# A nanobody against an alphaproteobacterial methyltransferase

Target methyltransferase, possibly a single domain of the protein: MQGDCTALLRGVATASIDLVVTDPPYVCRYRDRSGRSVANDHQDDWIAPAFRELYRVLKPDTFCVSFYGWSHVEKFMRAWKEAGFTPVGHIVWPKNYASRRGYTAARHEQAFLLAKGRPPRPLVPFDDVQPWAYTGNMLHPTQKAVGVIRPLIEAFSAPGAVVLDPFLGSGTTGVAAIASGRRFVGMELDPEHFAVAERRITRAAEERKAA

Starting nanobody (VHH): QVQLVESGGGLVQAGGSLRLSCAVSGRTSSINTVGWFRQAPGKEREFVAGIIWRGNGTYVADSAKGRFTISRDNAKNSVYLQMDSLKPEDTALYYCAAVPAGIILVDFSEDFFAYWGQGTQVTVSS

Co-folded model of the target and the binder:
């Protein structure tokens, strides 16, 4: 499902986006039962094309903030650098709760701050260790909270900026963008996730107008 | 693959009403948002109203709020713009347009509408 976002991205004009904030899938398995003709199709075939398009649609001297799976960092880093991004920061969210099922008690999330060109540095640097905010939403336990995303949008874009998330999921980036006075474009191909995201973002837009 | 055909334009006196229709044909699963744009002579094209094809959301531009209502009839694959209390400044060529499935917009830039009708003229006389 996530592999088709590149087609939607092709419809976005070059240098039209002020900021990307996105949480792409970390592994995407594709299997076609009809012929075992998936010989060279591994879980990372989508990464390079997607980030190449994200680089294209971003304005010069802007940012892409991307979450990533640490166990596949080499695939993401290769795709980012090949697209033309420069990694300029790494942000960590320590959590009060740990998954205790692995070799380590997993107690954080992480993202890279990627630059297109040479964006101006903020007067107050963004702290690279940030507080984690829980959603409280039991229907979507893996979704990131608006409180995690909103500070990124506010730090790395101006009010009125166009924020893009091509892996929108349940819509958190869109809600955060609207709540912070930004414009938003999101892409989600799963119909159930799309319906959730659309309701949330529409509500956020209505609340902003009423304020 | 998707076709949009507008109808219902015409001449009307100020204070009158018109209902525009947009018939959507072809693969309707490939669209999400259907909207109305208008272009007055010498002006840029502007968003008027939009409706979510697979949901309940509607949006109306400030210039039309309280006067225009957008709706759909799923049995007829049609979207309607009911325009009441028309003013001479509502005179324009009105277009139906649709956004590809998978895209969510809040501020309805025409740049993300991939499918367009030919337009229908609305003229409001004083």
């Amino acid at each position: 499902m996530q592999g088709d976002c590149t087609a939607l991205l092709r419809g976005v004009a070059t240098a039209s986006i002020d900021l990307v904030v996105t949480d792409p899938p970390y592994v995407c398995r594709y299997r076609d039962r009809s012929g075992r003709s998936v010989a060279n199709d591994h879980q990372d075939d989508w990464i390079a094309p997607a980030f190449r398009e994200l680089y294209r649609v971003l304005k010069p001297d802007t940012f892409c903030v991307s979450f990533y799976g640490w166990s596949h960092v080499e695939k993401f880093m290769r795709a980012w650098k090949e697209a033309g991004f420069t990694p300029v920061g790494h942000i960590v969210w320590p959590k009060n709760y740990a998954s205790r099922r692995g070799y380590t008690a997993a107690r954080h999330e992480q993202a890279f701050l990627l630059a297109k060109g040479r964006p101006p540095r903020p007067l107050v640097p963004f702290d690279d260790v940030q507080p984690w905010a829980y959603t409280g939403n039991m229907l979507h336990p893996t979704q990131k909270a608006v409180g995690v995303i909103r500070p990124l949008i506010e730090a790395f874009s101006a009010p009125g900026a166009v924020v893009l998330d091509p892996f929108l999921g349940s819509g958190t980036t869109g809600v955060a963008a609207i709540a912070s006075g930004r414009r938003f474009v999101g892409m989600e191909l799963d119909p159930e996730h799309f319906a959730v995201a659309e309701r949330r973002i529409t509500r956020a837009a209505e609340e902003r107008k009423a304020a | 693959q998707v076709q949009l055909v507008e109808s219902g334009g015409g001449l009307v006196q100020a204070g009158g009403s018109l209902r525009l229709s947009c018939a959507v044909s072809g693969r309707t699963s490939s669209i999400n948002t259907v909207g109305w744009f208008r272009q007055a002579p010498g002006k840029e094209r502007e968003f008027v109203a939009g409706i979510i094809w697979r949901g309940n959301g509607t949006y109306v531009a400030d210039s039309a709020k309280g006067r225009f209502t957008i709706s759909r009839d799923n049995a007829k694959n049609s979207v309607y713009l009911q325009m009441d209390s028309l003013k001479p400044e509502d005179t324009a060529l009105y277009y139906c347009a649709a956004v590809p499935a998978g895209i969510i917009l809040v501020d309805f830039s025409e740049d993300f509408f991939a499918y367009w009708g030919q337009g229908t003229q609305v003229t409001v006389s004083s």

The site centred on a target strand, R183 to M187, and a helix bearing target F194, A197, E198 and I201. The binder's CDR3 made backbone hydrogen bonds with target G186 and E188 and set hydrophobic side chains against both strand and helix. CDR1 and CDR2 met the helix around target E198.

All structures and binding effects here were computed, not measured. Numbering is sequential along each chain and follows no antibody scheme. Mutations are always in the binder, and each variant was built on and compared with the baseline, the best design up to that point.

## CDR3 and its surroundings

The first variant combined G102→W and I104→V. G102 had a backbone hydrogen bond with target E188, while I104 bonded to the backbone of target G186 and nestled among target L168, F194, A197, E198 and I201. The predicted effect on binding was a large reduction. No reliable pose emerged, so a bulky tryptophan, a shorter valine or both could have been responsible.

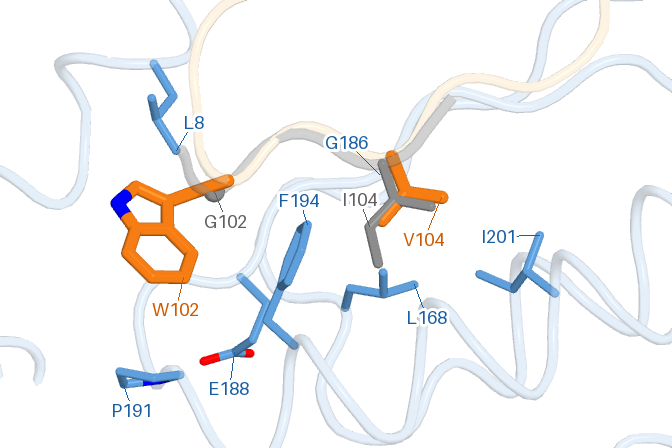
G102→W and I104→V near target G186, E188, F194 and I201, with old side chains gray, new ones orange and target residues blue. The close-ups each come from a single predicted structure, whose polar contacts are dashed; the text goes by what most predictions agree on, which may be fewer bonds.

P100→L and D111→N replaced a proline that grazed target L8 and an aspartate with no lasting contact. Predicted binding improved, and the pair entered the baseline. L100 rested against target L8, and N111 brushed target G11. Better hydrophobic contact or removal of a charge may have helped, but the mutations were not tried separately.

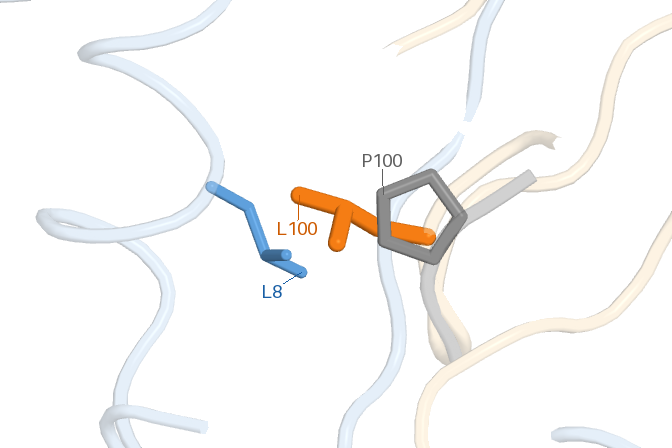
P100→L beside target L8.

S30→P, at a CDR1 position with no steady contact, was paired with I104→V, at the residue lodged against the target helix. The target was predicted to find this a far looser partner, and the complex could not be modelled with confidence. Valine had now appeared in two large losses, suggesting that it underfilled the space, though it was never isolated.

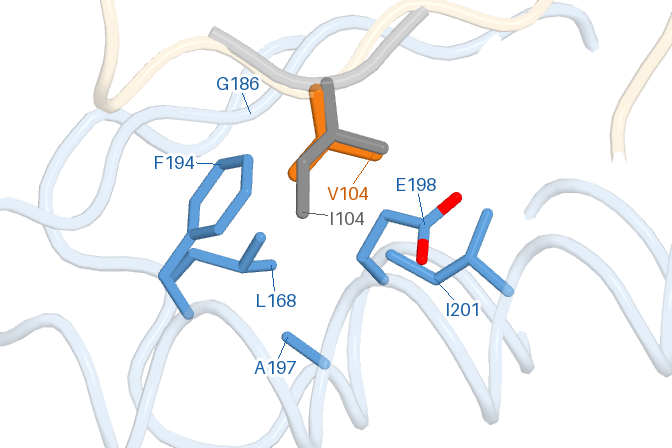
I104→V among target L168, F194, A197, E198 and I201.

I104→F alone put an aromatic ring in place of the isoleucine between target L168 and the helix. The computed effect was a reduction in binding. F104 kept the backbone bond to target G186 and reached target F184, but lost target L168 and A197. Binder N32 also lost its hydrogen bond to target E198. The ring probably fitted the hollow less well and disturbed its neighbours.

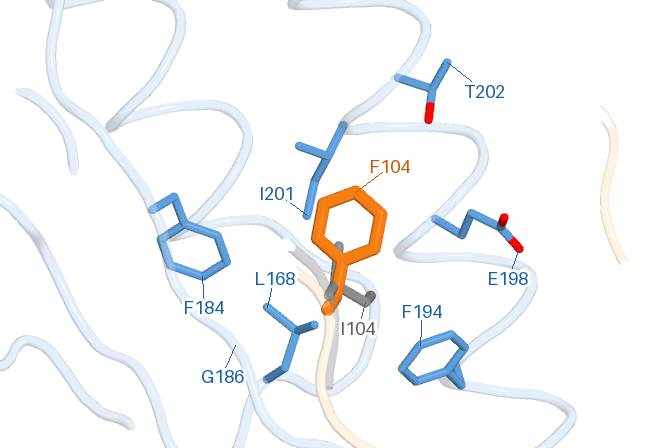
I104→F with target L168, F184, F194, E198 and I201.

G102→S added a small side chain to the glycine bonded to target E188. Modelled binding deteriorated relative to the baseline. S102 preserved that bond and gained contact with target L189, so the contacts did not explain the loss.

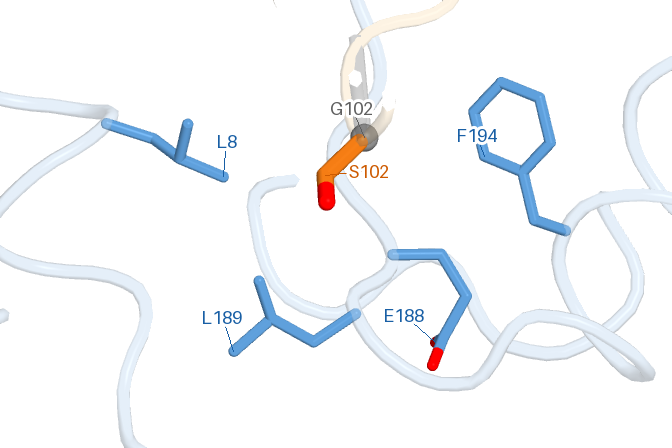
G102→S near target L8, E188, L189 and F194.

## CDR2 and the target strand

Y59→G removed a CDR2 side chain that hydrogen-bonded to target T202. The result was predicted to be an essentially unchanged partner, and the baseline kept its tyrosine. G59 made no persistent contact, which suggested that this peripheral bond contributed little.

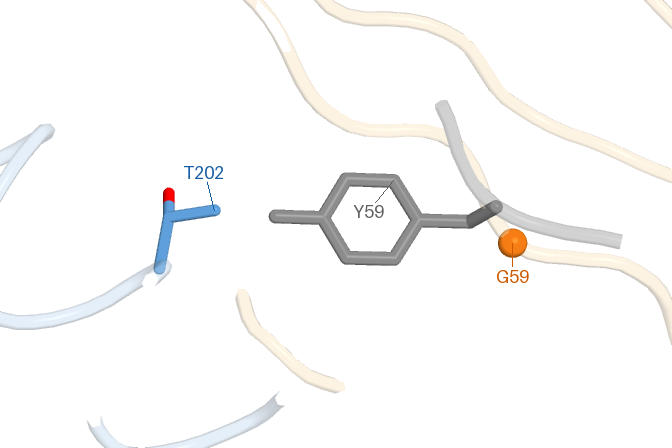
Y59→G beside target T202.

I52→Y and V106→T altered residues lying against target E198 and I178, respectively. Their predicted effect was about neutral, and they were not adopted. T106 still touched target I178 and added hydrogen bonds to the backbone of target F184, while binder N111 reached target A13. However, Y52 only skimmed target E198 and T202, and binder N32 and Y59 lost their hydrogen bonds. Gains and losses may have cancelled.

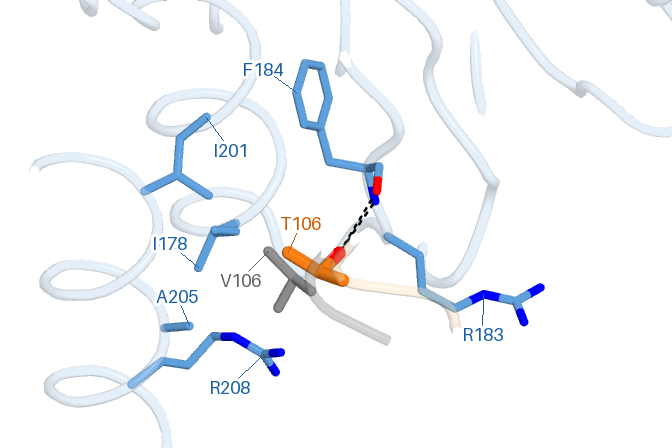
V106→T near target I178, R183 and F184.

G102→R was then combined with V106→T, changing the glycine bonded to target E188 and the valine against target I178. Computed binding improved, and both were carried forward. R102 kept the backbone bond, stretched along target E188, L189, P191 and F194, and hydrogen-bonded to the backbone of target L189. T106 again bonded to target F184, plausibly because threonine keeps valine's branched shape while adding a hydroxyl. Either mutation could have contributed.

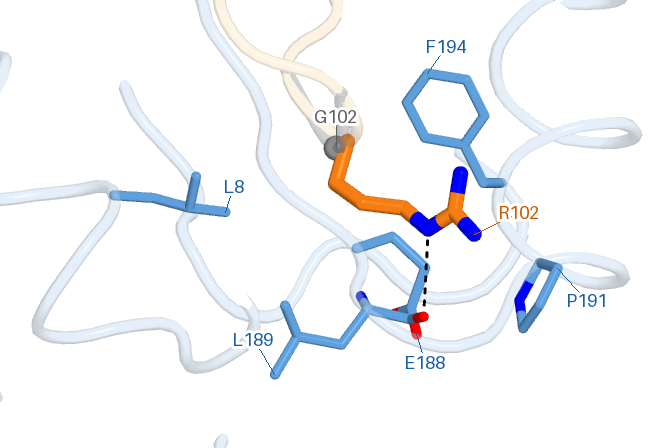
G102→R with target E188, L189, P191 and F194.

## CDR1 at the target helix

R27→K and N32→Y changed an arginine that lightly touched target M1 and an asparagine that met target F194 and hydrogen-bonded to target E198. The nanobody was predicted to become a looser partner. Y32 retained both interactions, K27 had no stable contact, and binder I52 lost target E198. Contacts also shifted around binder D107, N111 and F112, leaving no clear single cause.

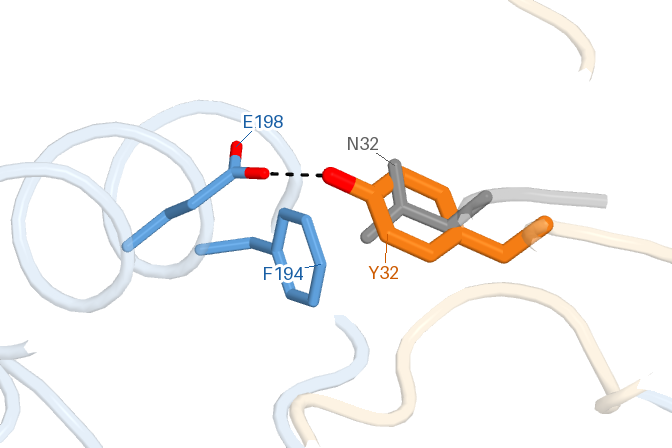
N32→Y beside target F194 and E198.

## The patch around target V185

L105→I moved the branch point of a side chain resting on target V185. The predicted effect was an improvement, and I105 joined the baseline. It touched the same residue, so the contacts offered no explanation. Isoleucine's preference for extended backbones may have suited this strand-like stretch of CDR3.

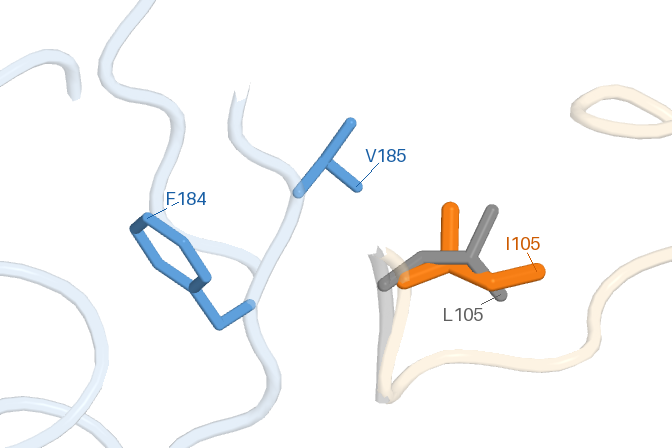
L105→I beside target F184 and V185.

F112→Y added a hydroxyl to a ring then lying against target I17 and V185. Modelled binding improved, and the mutation was kept. Y112 contacted target V12 and V185, although binder L100 lost target L8 and binder I103 lost target M187. Tyrosine may have suited a partly exposed patch by preserving the ring and offering a polar tip.

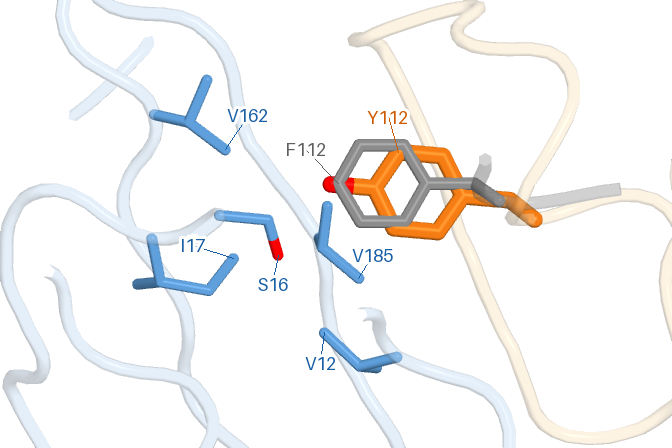
F112→Y among target V12, S16, I17, V162 and V185.

## The centre of CDR3

R102→G and I104→L removed the arginine spanning target E188, L189 and P191 and reshaped the side chain against the target helix. The target was expected to hold this variant more loosely than the baseline. G102 kept only its backbone bond, L104 traded target A197 for target F184, and binder N32 lost its bond to target E198. Both the missing arginine and the altered fit were plausible causes.

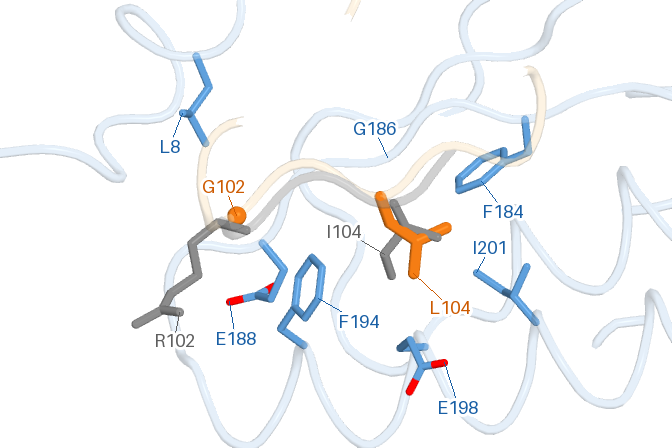
R102→G and I104→L near target F184, E188, F194, E198 and I201.

I104→L was next paired with T106→V. I104 sat against the target helix, and T106 touched target I178 and bonded to target F184. The computed effect was a large reduction in binding, with no dependable pose. Changing the fit at the helix while removing the hydroxyl may have weakened neighbouring anchors together.

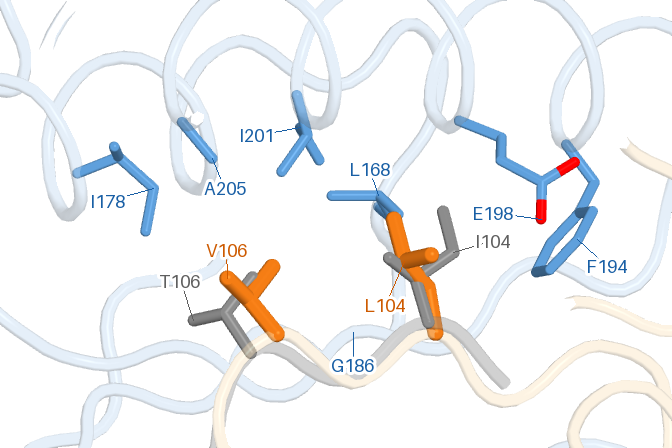
I104→L and T106→V with target L168, I178, F194 and I201.

R102→G alone took away the side chain running along target E188, L189 and P191. Predicted binding deteriorated. The backbone bond to target E188 survived and binder L100 regained target L8, but the arginine's other contacts were gone. They appeared to have been useful in this baseline.

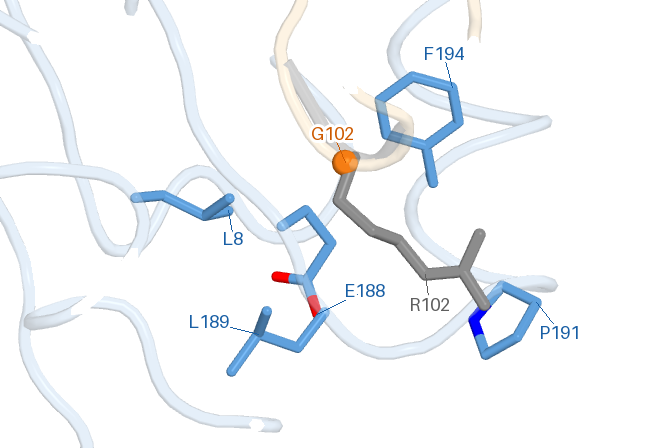
R102→G near target E188, L189, P191 and F194.

## The flanks of the site

N32→W and Y112→D replaced the asparagine at target F194 and E198 and the tyrosine over target V12 and V185. The nanobody was predicted to be a much looser partner and could not be placed reliably. A charge on a hydrophobic patch would probably be costly, though the large tryptophan may also have crowded the helix.

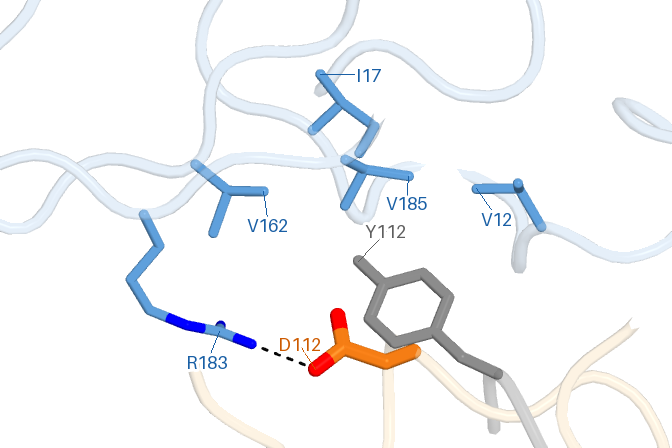
Y112→D among target V12, I17, V162, R183 and V185.

D107→P replaced an aspartate that touched target V162 and formed a salt bridge with target R183. The modelled effect was a large reduction in binding. P107 still leaned on target R183 but had lost both the salt bridge and target V162. The charge pair probably mattered, and proline may also have strained the loop.

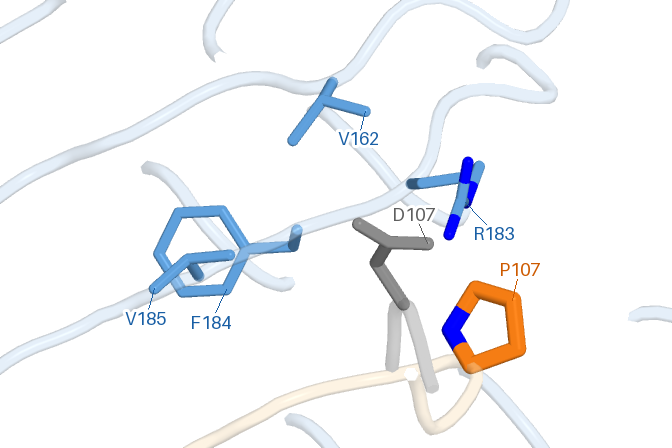
D107→P beside target V162, R183, F184 and V185.

N56→D introduced a charge at a CDR2 position in glancing contact with target E206. Predicted binding held about steady, and the baseline stayed as it was. D56 only brushed target T202, so the position was probably too marginal to matter much.

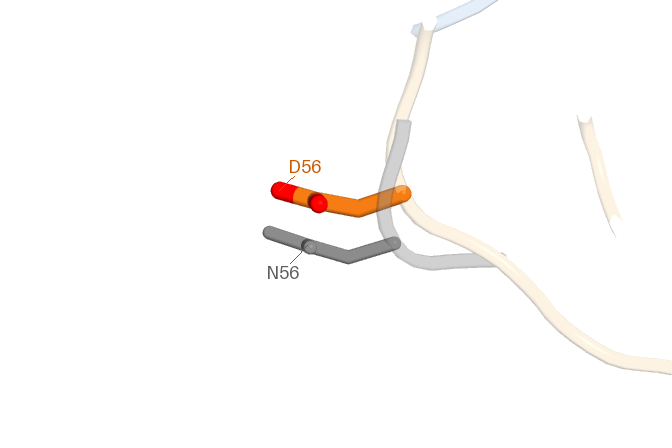
N56→D, with no target residue near enough to be drawn.

N32→H and R102→G changed the asparagine at target F194 and E198 and the arginine along target E188, L189 and P191. The target was predicted to find this a tighter partner, and it became the baseline. H32 kept the asparagine's interactions, and G102 kept only its backbone bond. Binder L100, I103 and T106 gained contacts, while binder I52, I105 and D107 lost some. Since R102→G alone had been unfavorable on the same baseline, the gain pointed to histidine, whose compact ring may have fitted target F194 better while still bonding to target E198.

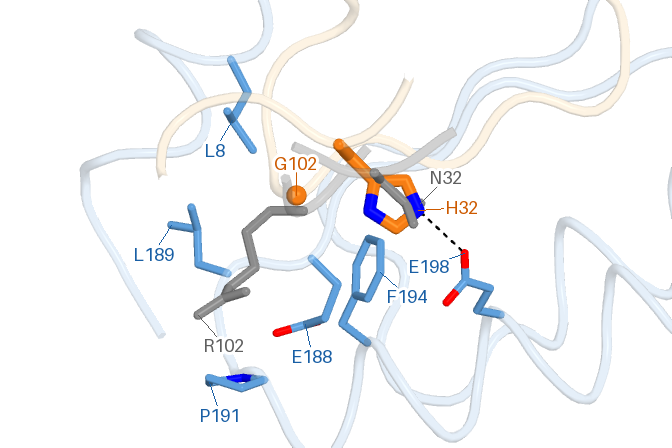
N32→H and R102→G with target E188, L189, P191, F194 and E198.

## The whole interface

The best design overall came from that last variant: QVQLVESGGGLVQAGGSLRLSCAVSGRTSSIHTVGWFRQAPGKEREFVAGIIWRGNGTYVADSAKGRFTISRDNAKNSVYLQMDSLKPEDTALYYCAAVLAGIIITDFSENYFAYWGQGTQVTVSS

It carried N32→H, P100→L, L105→I, V106→T, D111→N and F112→Y, with position 102 back at glycine. Its predicted binding was far better than that of the starting nanobody, and its interface was modelled confidently.

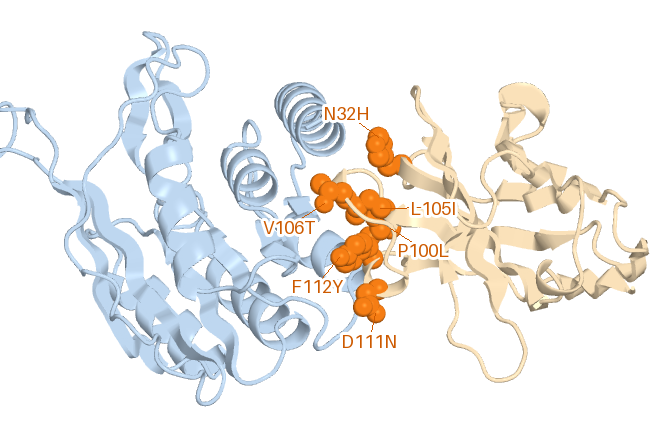
The final complex, with the target pale blue, the binder pale orange and side chains that differ from the start as orange spheres.

The predictions favored a CDR3 whose backbone paired with target F184, G186 and E188. Within it, they favored isoleucine at binder 104 against the helix, isoleucine at 105, aspartate at 107 opposite target R183, and tyrosine at 112 over target V185. Binder L100 and I103 covered target L8, T106 bonded to the strand, and N111 met target A13, although L100, T106 and N111 were only ever introduced alongside another mutation.

At binder 32, histidine was preferred to asparagine when 102 was glycine. At binder 102, arginine did better than glycine and serine did worse, but arginine was never tried with H32. The CDR2 changes made little predicted difference.

The predictions argued against proline at binder 107 and, less certainly, against aspartate at 112 or a large aromatic at 32. They argued most consistently for leaving binder I104 alone, since every variant that replaced it was predicted to bind less well.